Target, cell division protein ZapA from an uncultured bacterium: MSHTMIDTAVEILGKTYLVKCSVAEVDALQRAAEYLERKIRTLQESNTVINVDKILIITALNVTHQLLEKENHVQDVNQRLQALQNKIERALMPGIQLELQSAK

Starting nanobody, numbered sequentially along the chain: QVQLVETGGGLVQPGGSLKLSCAASGSSLSDFNSGWYRQAPGKQRELVATMLSFGLTGSEDSVKGRFTISRDNAKNTVYLQMNSLKPEDTAVYYCNALNFARDGLNYWGQGTQVTVSS

A model of the two together, with the target as the first chain:
């Protein structure tokens, strides 16, 4: 069932593409296409007279830069979560060098 | 609530130069794609030069080699250096700042007039 392939229509810049994808992937493909279309239109609102090739390249560079920035953010969050986990583990474990007991 | 204020327009002879400034307040321009646009009477507004938030620049073919966009982050200001000006460069020049990551954060200045004539 998850390997069932269907024809899915994707519209970008007024052109329709028929893409075969699994039923499980249709929603993700449609969301990606809508996201890309929205970003292109954002640049078009400021660039009413611009070559289509240039606007696609600019869009791709902006999306890629945004992706790389979010990857850095995810790495930072993961590092902060691991630091917090380590602090919790130290507080719950008897320390060999610590004379401090859980005082209340 | 970014505000953009253009300055530096004026009357100049053909072959002359002008430097436009766009001072921003309310947010850092380093978070924005910046651009200069122009509109001549009876024509649609057109892109002149653009700078992406991460520094990549581009310009329209008709001004390539003559106009240069730059940014001074310390002054929160984007510039357009215009050299070898021609009568067809006569227009109102607008500054634009667009936050690509956040929809709806697209700001325009009031414009500054550039007139190239003898």
């Amino acid at each position: 069932m998850s390997h069932t392939m269907i024809d899915t229509a994707v519209e970008i810049l007024g052109k329709t593409y028929l893409v075969k994808c699994s039923v499980a992937e249709v929603d993700a493909l449609q969301r990606a296409a809508e996201y890309l279309e929205r970003k292109i239109r954002t640049l078009q609102e400021s660039n009413t007279v611009i070559n289509v090739d240039k606007i696609l390249i600019i869009t791709a560079l902006n999306v890629t830069h945004q992706l790389l920035e979010k990857e850095n953010h995810v790495q930072d969050v993961n590092q902060r979560l691991q630091a917090l986990q380590n602090k919790i583990e130290r507080a719950l474990m008897p320390g060999i060098q610590l004379e401090l007991q859980s005082a209340k | 609530q970014v505000q953009l204020v253009e300055t530096g327009g004026g009357l100049v002879q053909p072959g002359g130069s002008l430097k436009l400034s766009c001072a921003a307040s309310g947010s850092s321009l380093s978070d924005f794609n910046s651009g200069w646009y122009r509109q001549a009477p009876g024509k649609q507004r057109e892109l002149v030069a653009t700078m992406l938030s991460f520094g990549l620049t581009g310009s329209e073919d008709s001004v390539k080699g003559r106009f240069t966009i730059s940014r001074d982050n310390a002054k929160n200001t984007v510039y357009l250096q215009m050299n070898s000006l021609k009568p067809e460069d006569t227009a109102v020049y607008y500054c634009n700042a667009l936050n690509f990551a956040r929809d709806g954060l697209n700001y325009w200045g009031q414009g500054t007039q550039v007139t190239v004539s003898s």

All structures and binding outcomes here are computed predictions, not measurements.

## Step 1: F54P/L98Q/A101G

How should the F54P/L98Q/A101G variant rank against its parent, the starting nanobody, in predicted binding to ZapA?

Result: Below the parent, so the edits are dropped. They replace an aromatic ring with proline in CDR2, and make a leucine polar and remove a methyl group in CDR3. Neither design is placed reliably on the target, so contacts cannot explain the loss, and no single edit can be blamed.

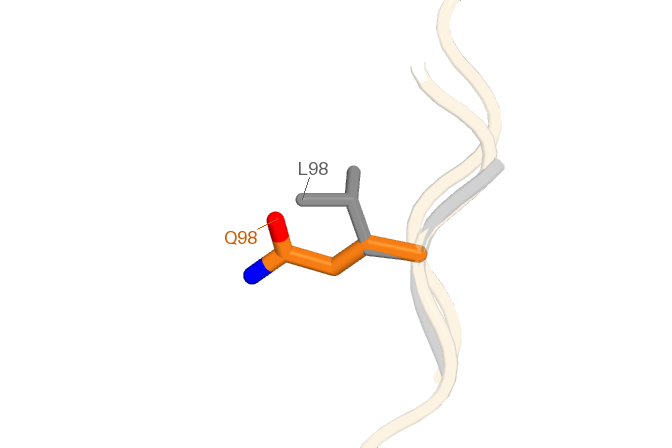
L98Q, with the old binder overlaid on the new pose and no target residue near enough to draw; close-ups show old side chains in gray, new ones in orange and target residues in blue. In every panel, a dashed line is a polar contact in that particular model; the text follows the consensus of the predictions, so the two can differ.

## Step 2: F100Y

What happens to predicted binding if we go with F100Y?

Result: It gets weaker, and the binder keeps Phe100. The edit adds only a hydroxyl to this CDR3 ring. That group would be costly to bury without a hydrogen-bonding partner, but with both poses uncertain, this explanation is a guess.

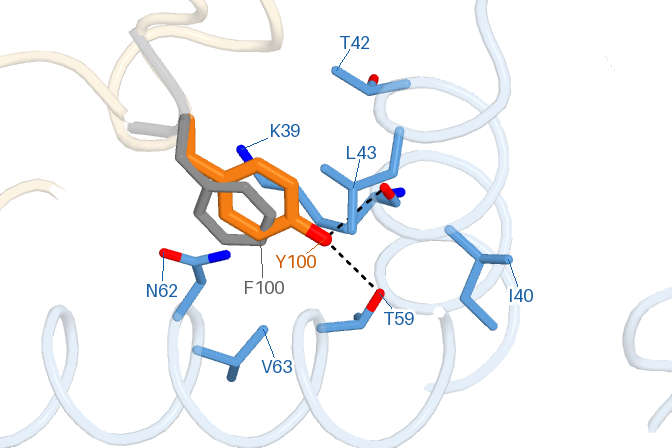
F100Y among target residues including Lys39, Thr59, Asn62 and Val63.

## Step 3: F54I/N96K

Is the F54I/N96K variant predicted to bind more tightly than the parent?

Result: No, less tightly, and both edits are discarded. The binder's CDR2 ring becomes a branched aliphatic group, while Lys96 brings a positive charge to the base of CDR3. Neither design has a dependable pose, and the two effects cannot be separated.

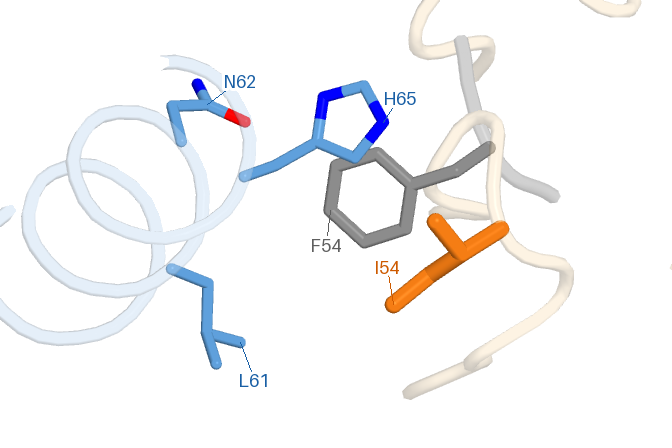
F54I beside target Leu61, Asn62 and His65.

## Step 4: N33L

Where should N33L rank against the parent in predicted binding?

Result: Below it, so the binder's Asn33 stays. Leucine is close to asparagine in size but cannot form side-chain hydrogen bonds. This CDR1 position may need a polar group, although the poses are too uncertain to identify a partner.

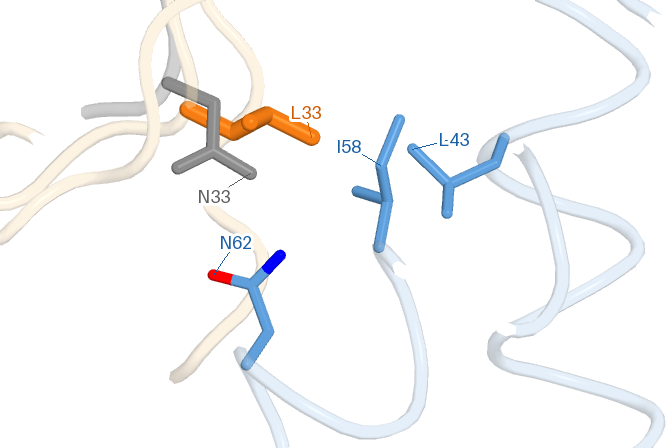
N33L near target Leu43, Ile58 and Asn62.

## Step 5: L98I

What does L98I do to predicted binding?

Result: Nothing much; it is roughly unchanged, and the parent is retained. Moving the branch point of this CDR3 side chain preserves its size and hydrophobicity, which may be why it matters little. Neither version settles convincingly on the target.

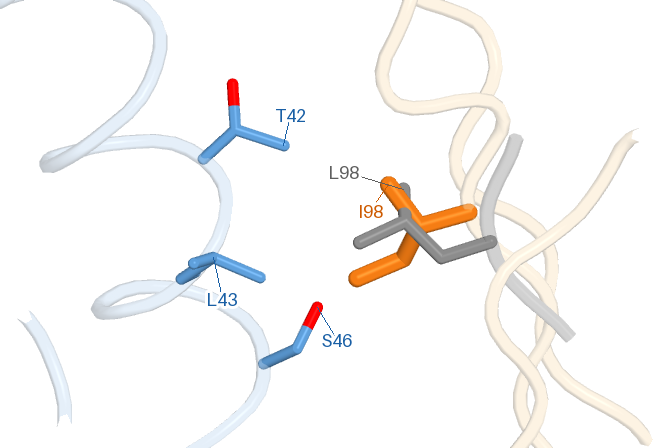
L98I near target Thr42, Leu43 and Ser46.

## Step 6: L56E

Does L56E give tighter predicted binding than the parent?

Result: No, weaker, and the binder keeps Leu56. Glutamate puts a negative charge in place of a hydrophobic CDR2 side chain. That would be unfavorable against a nonpolar surface, but no trustworthy pose is available for either design to confirm it.

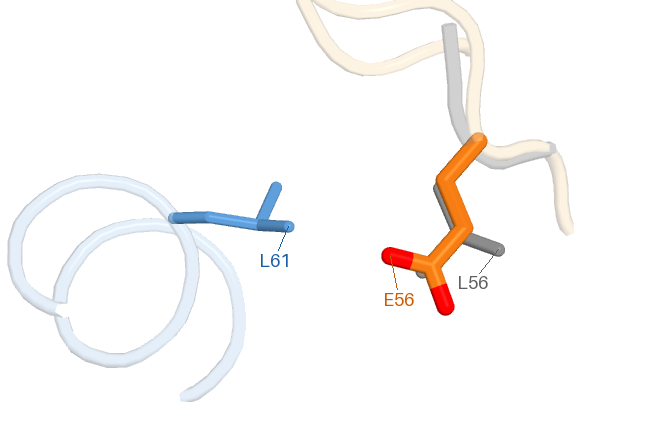
L56E near target Leu61, with the old binder overlaid on the new pose.

## Step 7: S34V/G58L

How should S34V/G58L rank against the parent in predicted binding?

Result: Above it, and this variant becomes the parent. A credible pose now emerges. In CDR2, where glycine offered no side chain, the binder's Leu58 rests against the target's Ile58, a natural pairing of hydrophobic groups on a helix. The binder's Val34, in CDR1, makes no consistent contact with the target but could help shape the binding loops. Since the edits come together, neither can take the credit alone.

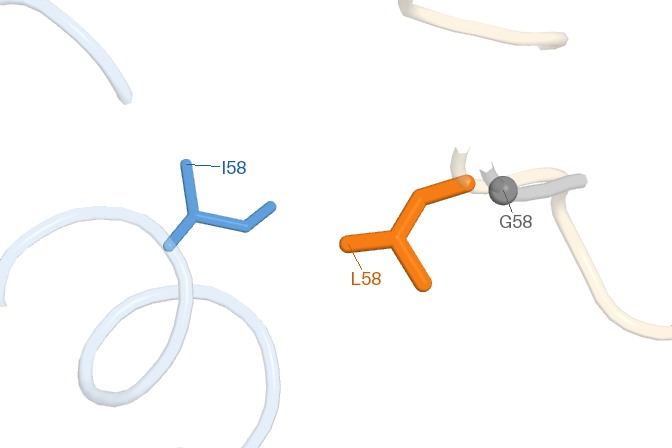
G58L beside target Ile58.

## Step 8: F100L

What happens to predicted binding with F100L?

Result: It gets much weaker, and the edit is rejected. In the parent, the binder's Phe100 lies against target Lys39, Asn62 and Val63 and makes a backbone hydrogen bond to Lys39. With leucine, the pose is no longer reliable. Hydrophobicity alone therefore seems insufficient: this site between helical segments probably needs the breadth of a flat ring.

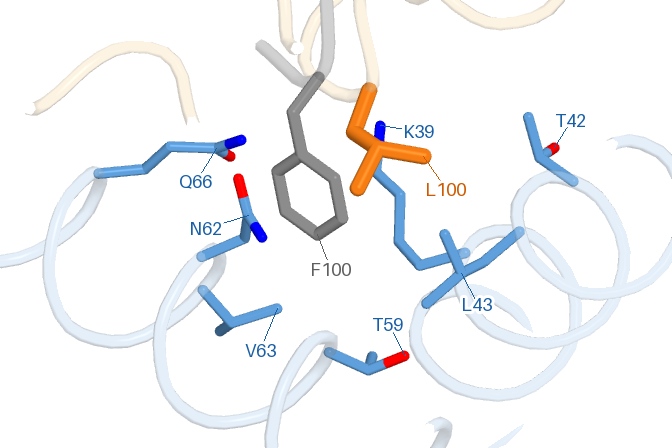
F100L among target residues including Lys39, Asn62, Val63 and Gln66.

## Step 9: F100S

Is the F100S variant expected to bind more tightly than the parent?

Result: No, less tightly, so the binder again keeps Phe100. Serine is small and polar, with little to replace the ring's surface against target Lys39, Asn62 and Val63, and the placement becomes uncertain. This too suggests that the ring matters, though the contacts do not explain why serine costs less than leucine.

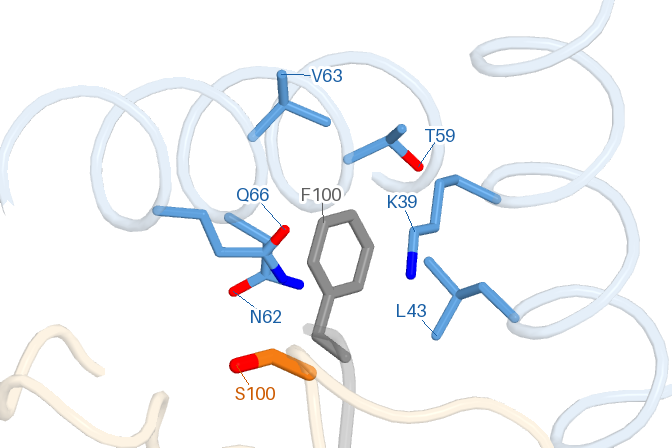
F100S with target residues including Lys39, Thr59, Asn62 and Val63.

## Step 10: L56A/F100I/N106D

Where should L56A/F100I/N106D rank against the parent in predicted binding?

Result: Below it, and none of the edits is kept. In the parent, the binder's Leu56 grazes target Leu61, and its Asn106, in CDR3, hydrogen-bonds to target Glu45. Alanine shortens the first side chain, aspartate risks repelling Glu45, and isoleucine removes the ring at binder position 100. Any of these could contribute to the variant's lack of a well-defined pose.

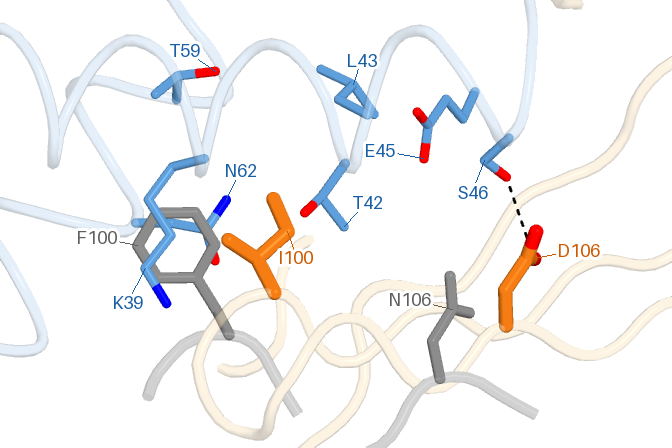
F100I and N106D with target residues including Lys39, Glu45 and Asn62.

## Step 11: L52R/F54W/F100Q

What happens to predicted binding if we go with L52R/F54W/F100Q?

Result: It gets much weaker, and the parent stands. The binder's Leu52, in CDR2, lightly brushes target Ile58 and Asn62, while its Phe54 sits against target Leu61 and His65. The variant adds charge at the first site and bulk at the second, and turns the binder's Phe100 into a flexible, polar glutamine. It cannot be placed with confidence. The loss fits the earlier results at position 100, but the other edits may share the blame.

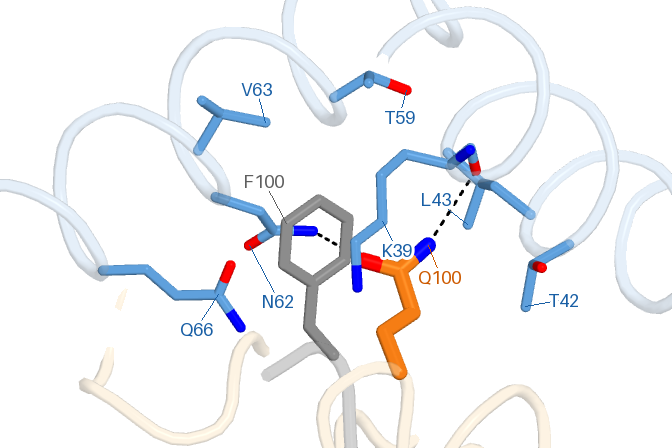
F100Q among target residues including Lys39, Asn62, Val63 and Gln66.

## Step 12: L58Y

Does the L58Y variant bind more tightly than the parent in the model?

Result: No, about as tightly, so the binder keeps Leu58. Leucine leans on the target's Ile58, whereas tyrosine lies against the target's Lys54 and hydrogen-bonds to it. Lysine offers both a nonpolar stem and a polar tip, which suits tyrosine. The new interaction appears to make up for the old one without bettering it.

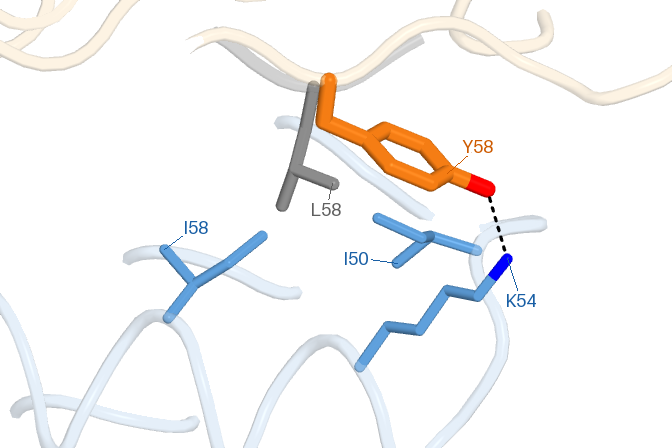
L58Y near target Ile50, Lys54 and Ile58.

## Step 13: N33R/L52V/F54S

How should N33R/L52V/F54S rank against the parent in predicted binding?

Result: Far below it, and the edits are dropped. The binder's Asn33 hydrogen-bonds to target Asn62, a spacing that a long arginine may not preserve. Valine shortens the binder's Leu52, already only in marginal contact, and serine removes the ring that covers target Leu61 and His65. All three edits affect the grip on one helix, and the pose becomes unreliable, but their separate costs are unknown.

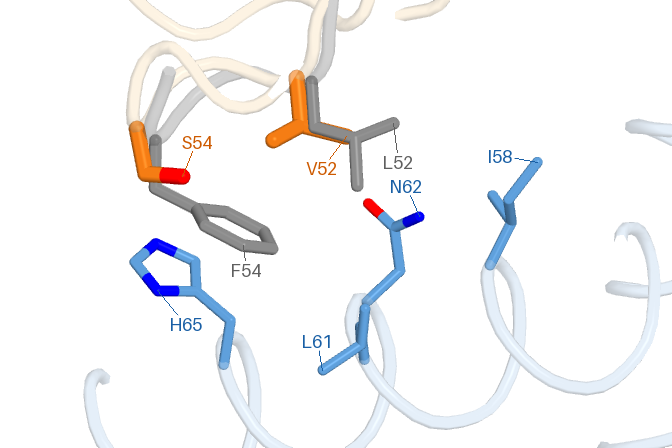
L52V and F54S near target Ile58, Leu61, Asn62 and His65, with the variant overlaid on the earlier design's pose.

## Step 14: S53R/N106T

What does S53R/N106T do to predicted binding?

Result: It weakens it, so the parent is unchanged. The binder's Ser53, in CDR2, only just reaches target His65, and arginine adds considerable bulk and charge there. At binder position 106, threonine may be too short to keep asparagine's hydrogen bond to target Glu45. The variant has no dependable pose in which to check either idea.

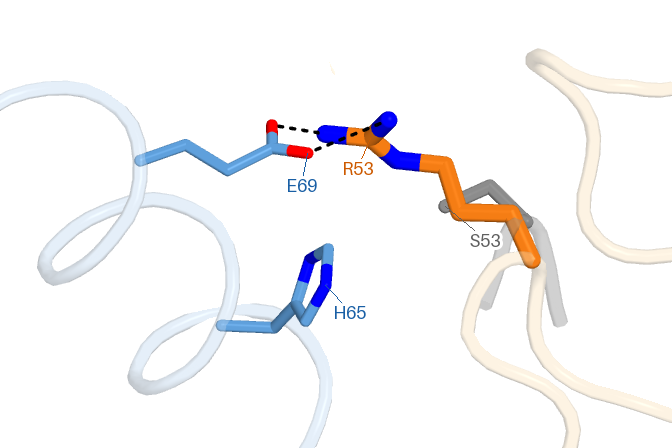
S53R near target His65 and Glu69.

## Step 15: L29I/N33D/N99H

Is the L29I/N33D/N99H variant predicted to bind more tightly than the parent?

Result: Yes, much more tightly, and it becomes the parent. The binder's Asp33 retains the hydrogen bond to target Asn62. It has nearly the shape of asparagine, and its carboxylate is a good acceptor for the target's amide. Binder positions 29 in CDR1 and 99 in CDR3 make no lasting target contact before or after, so any effect of theirs is probably indirect. These contacts do not explain so large a gain, and it belongs to the three edits together.

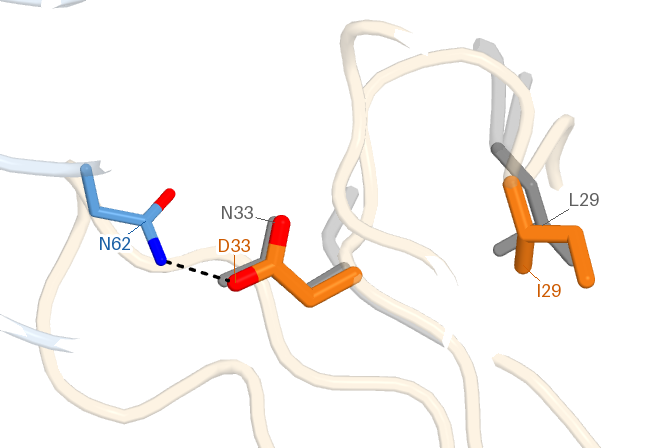
N33D and L29I, shown with target Asn62.

## Step 16: L56F

Where should L56F rank against the parent in predicted binding?

Result: Above it, and the edit is carried forward. The parent's Leu56 sits against target Leu61, while phenylalanine covers both Leu61 and Ile57. The broader side chain probably buries more of this hydrophobic patch, which would also fit the loss with glutamate in step 6.

Contacts shift elsewhere too. The binder's Leu52 now meets target Leu61, and its framework Gln44 touches and hydrogen-bonds to target Asn47, while its Trp108 loses contact with target Ser46.

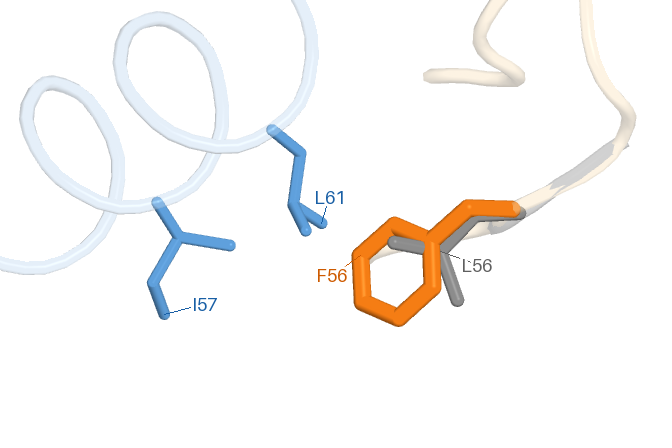
L56F beside target Ile57 and Leu61.

## Step 17: F54V

What happens to predicted binding with F54V?

Result: It gets weaker, and the binder keeps Phe54. The ring spans target Leu61, Asn62 and His65, whereas valine reaches only His65. The binder's Gln44 also stops nestling against target Asn47. Valine is hydrophobic but apparently too small to cover this stretch of helix.

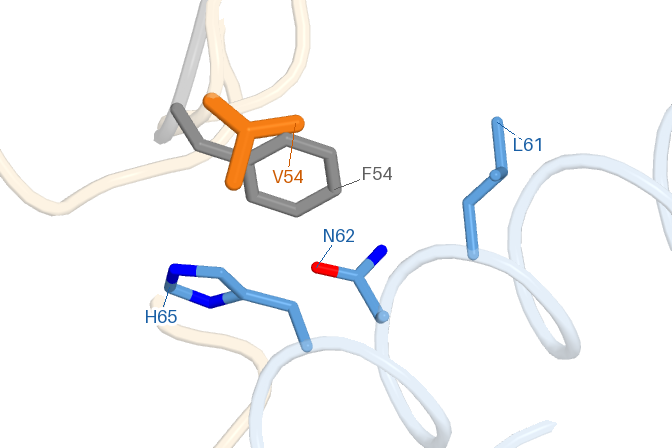
F54V beside target Leu61, Asn62 and His65.

## What ZapA wants from a binder

The best design comes from step 16 and carries L29I/N33D/S34V/G58L/N99H/L56F: QVQLVETGGGLVQPGGSLKLSCAASGSSISDFDVGWYRQAPGKQRELVATMLSFGFTLSEDSVKGRFTISRDNAKNTVYLQMNSLKPEDTAVYYCNALHFARDGLNYWGQGTQVTVSS

It is predicted to bind far better than the starting nanobody, with moderate confidence in the modelled interface.

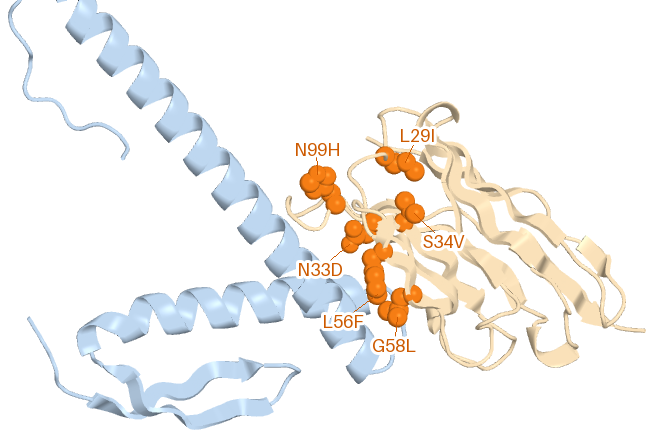
The whole final complex, with the target pale blue, the binder pale orange and side chains that differ from the start as orange spheres.

The predictions favor broad hydrophobic coverage of the target's helices. The binder's Phe100 lies against target Lys39, Thr59, Asn62, Val63 and Gln66, and no replacement tried matches it. In CDR2, Phe54 and Phe56 cover the target surface formed by Ile57, Leu61, Asn62 and His65, supported by the binder's Leu52. Binder position 58 takes leucine, which ends up against target Lys54, Ile57 and Ile58, although tyrosine did about as well when tried.

Around this core, the models favor well-matched polar groups: a short side chain such as aspartate at binder position 33 for target Asn62, and asparagine at 106 for target Glu45. Contacts left untested include salt bridges from binder Asp103 to target Arg38 and Lys39, and from binder Asp61 to target Lys54. Also untested is the framework's hold on the target loop, where binder Arg45 and Leu47 make backbone hydrogen bonds with target Val49.

The predictions argue against replacing the binder's Phe100, shrinking its Phe54, putting a negative charge at 56 or placing leucine at 33. Variants that add arginine or lysine to the binder also fare poorly, though always alongside other edits.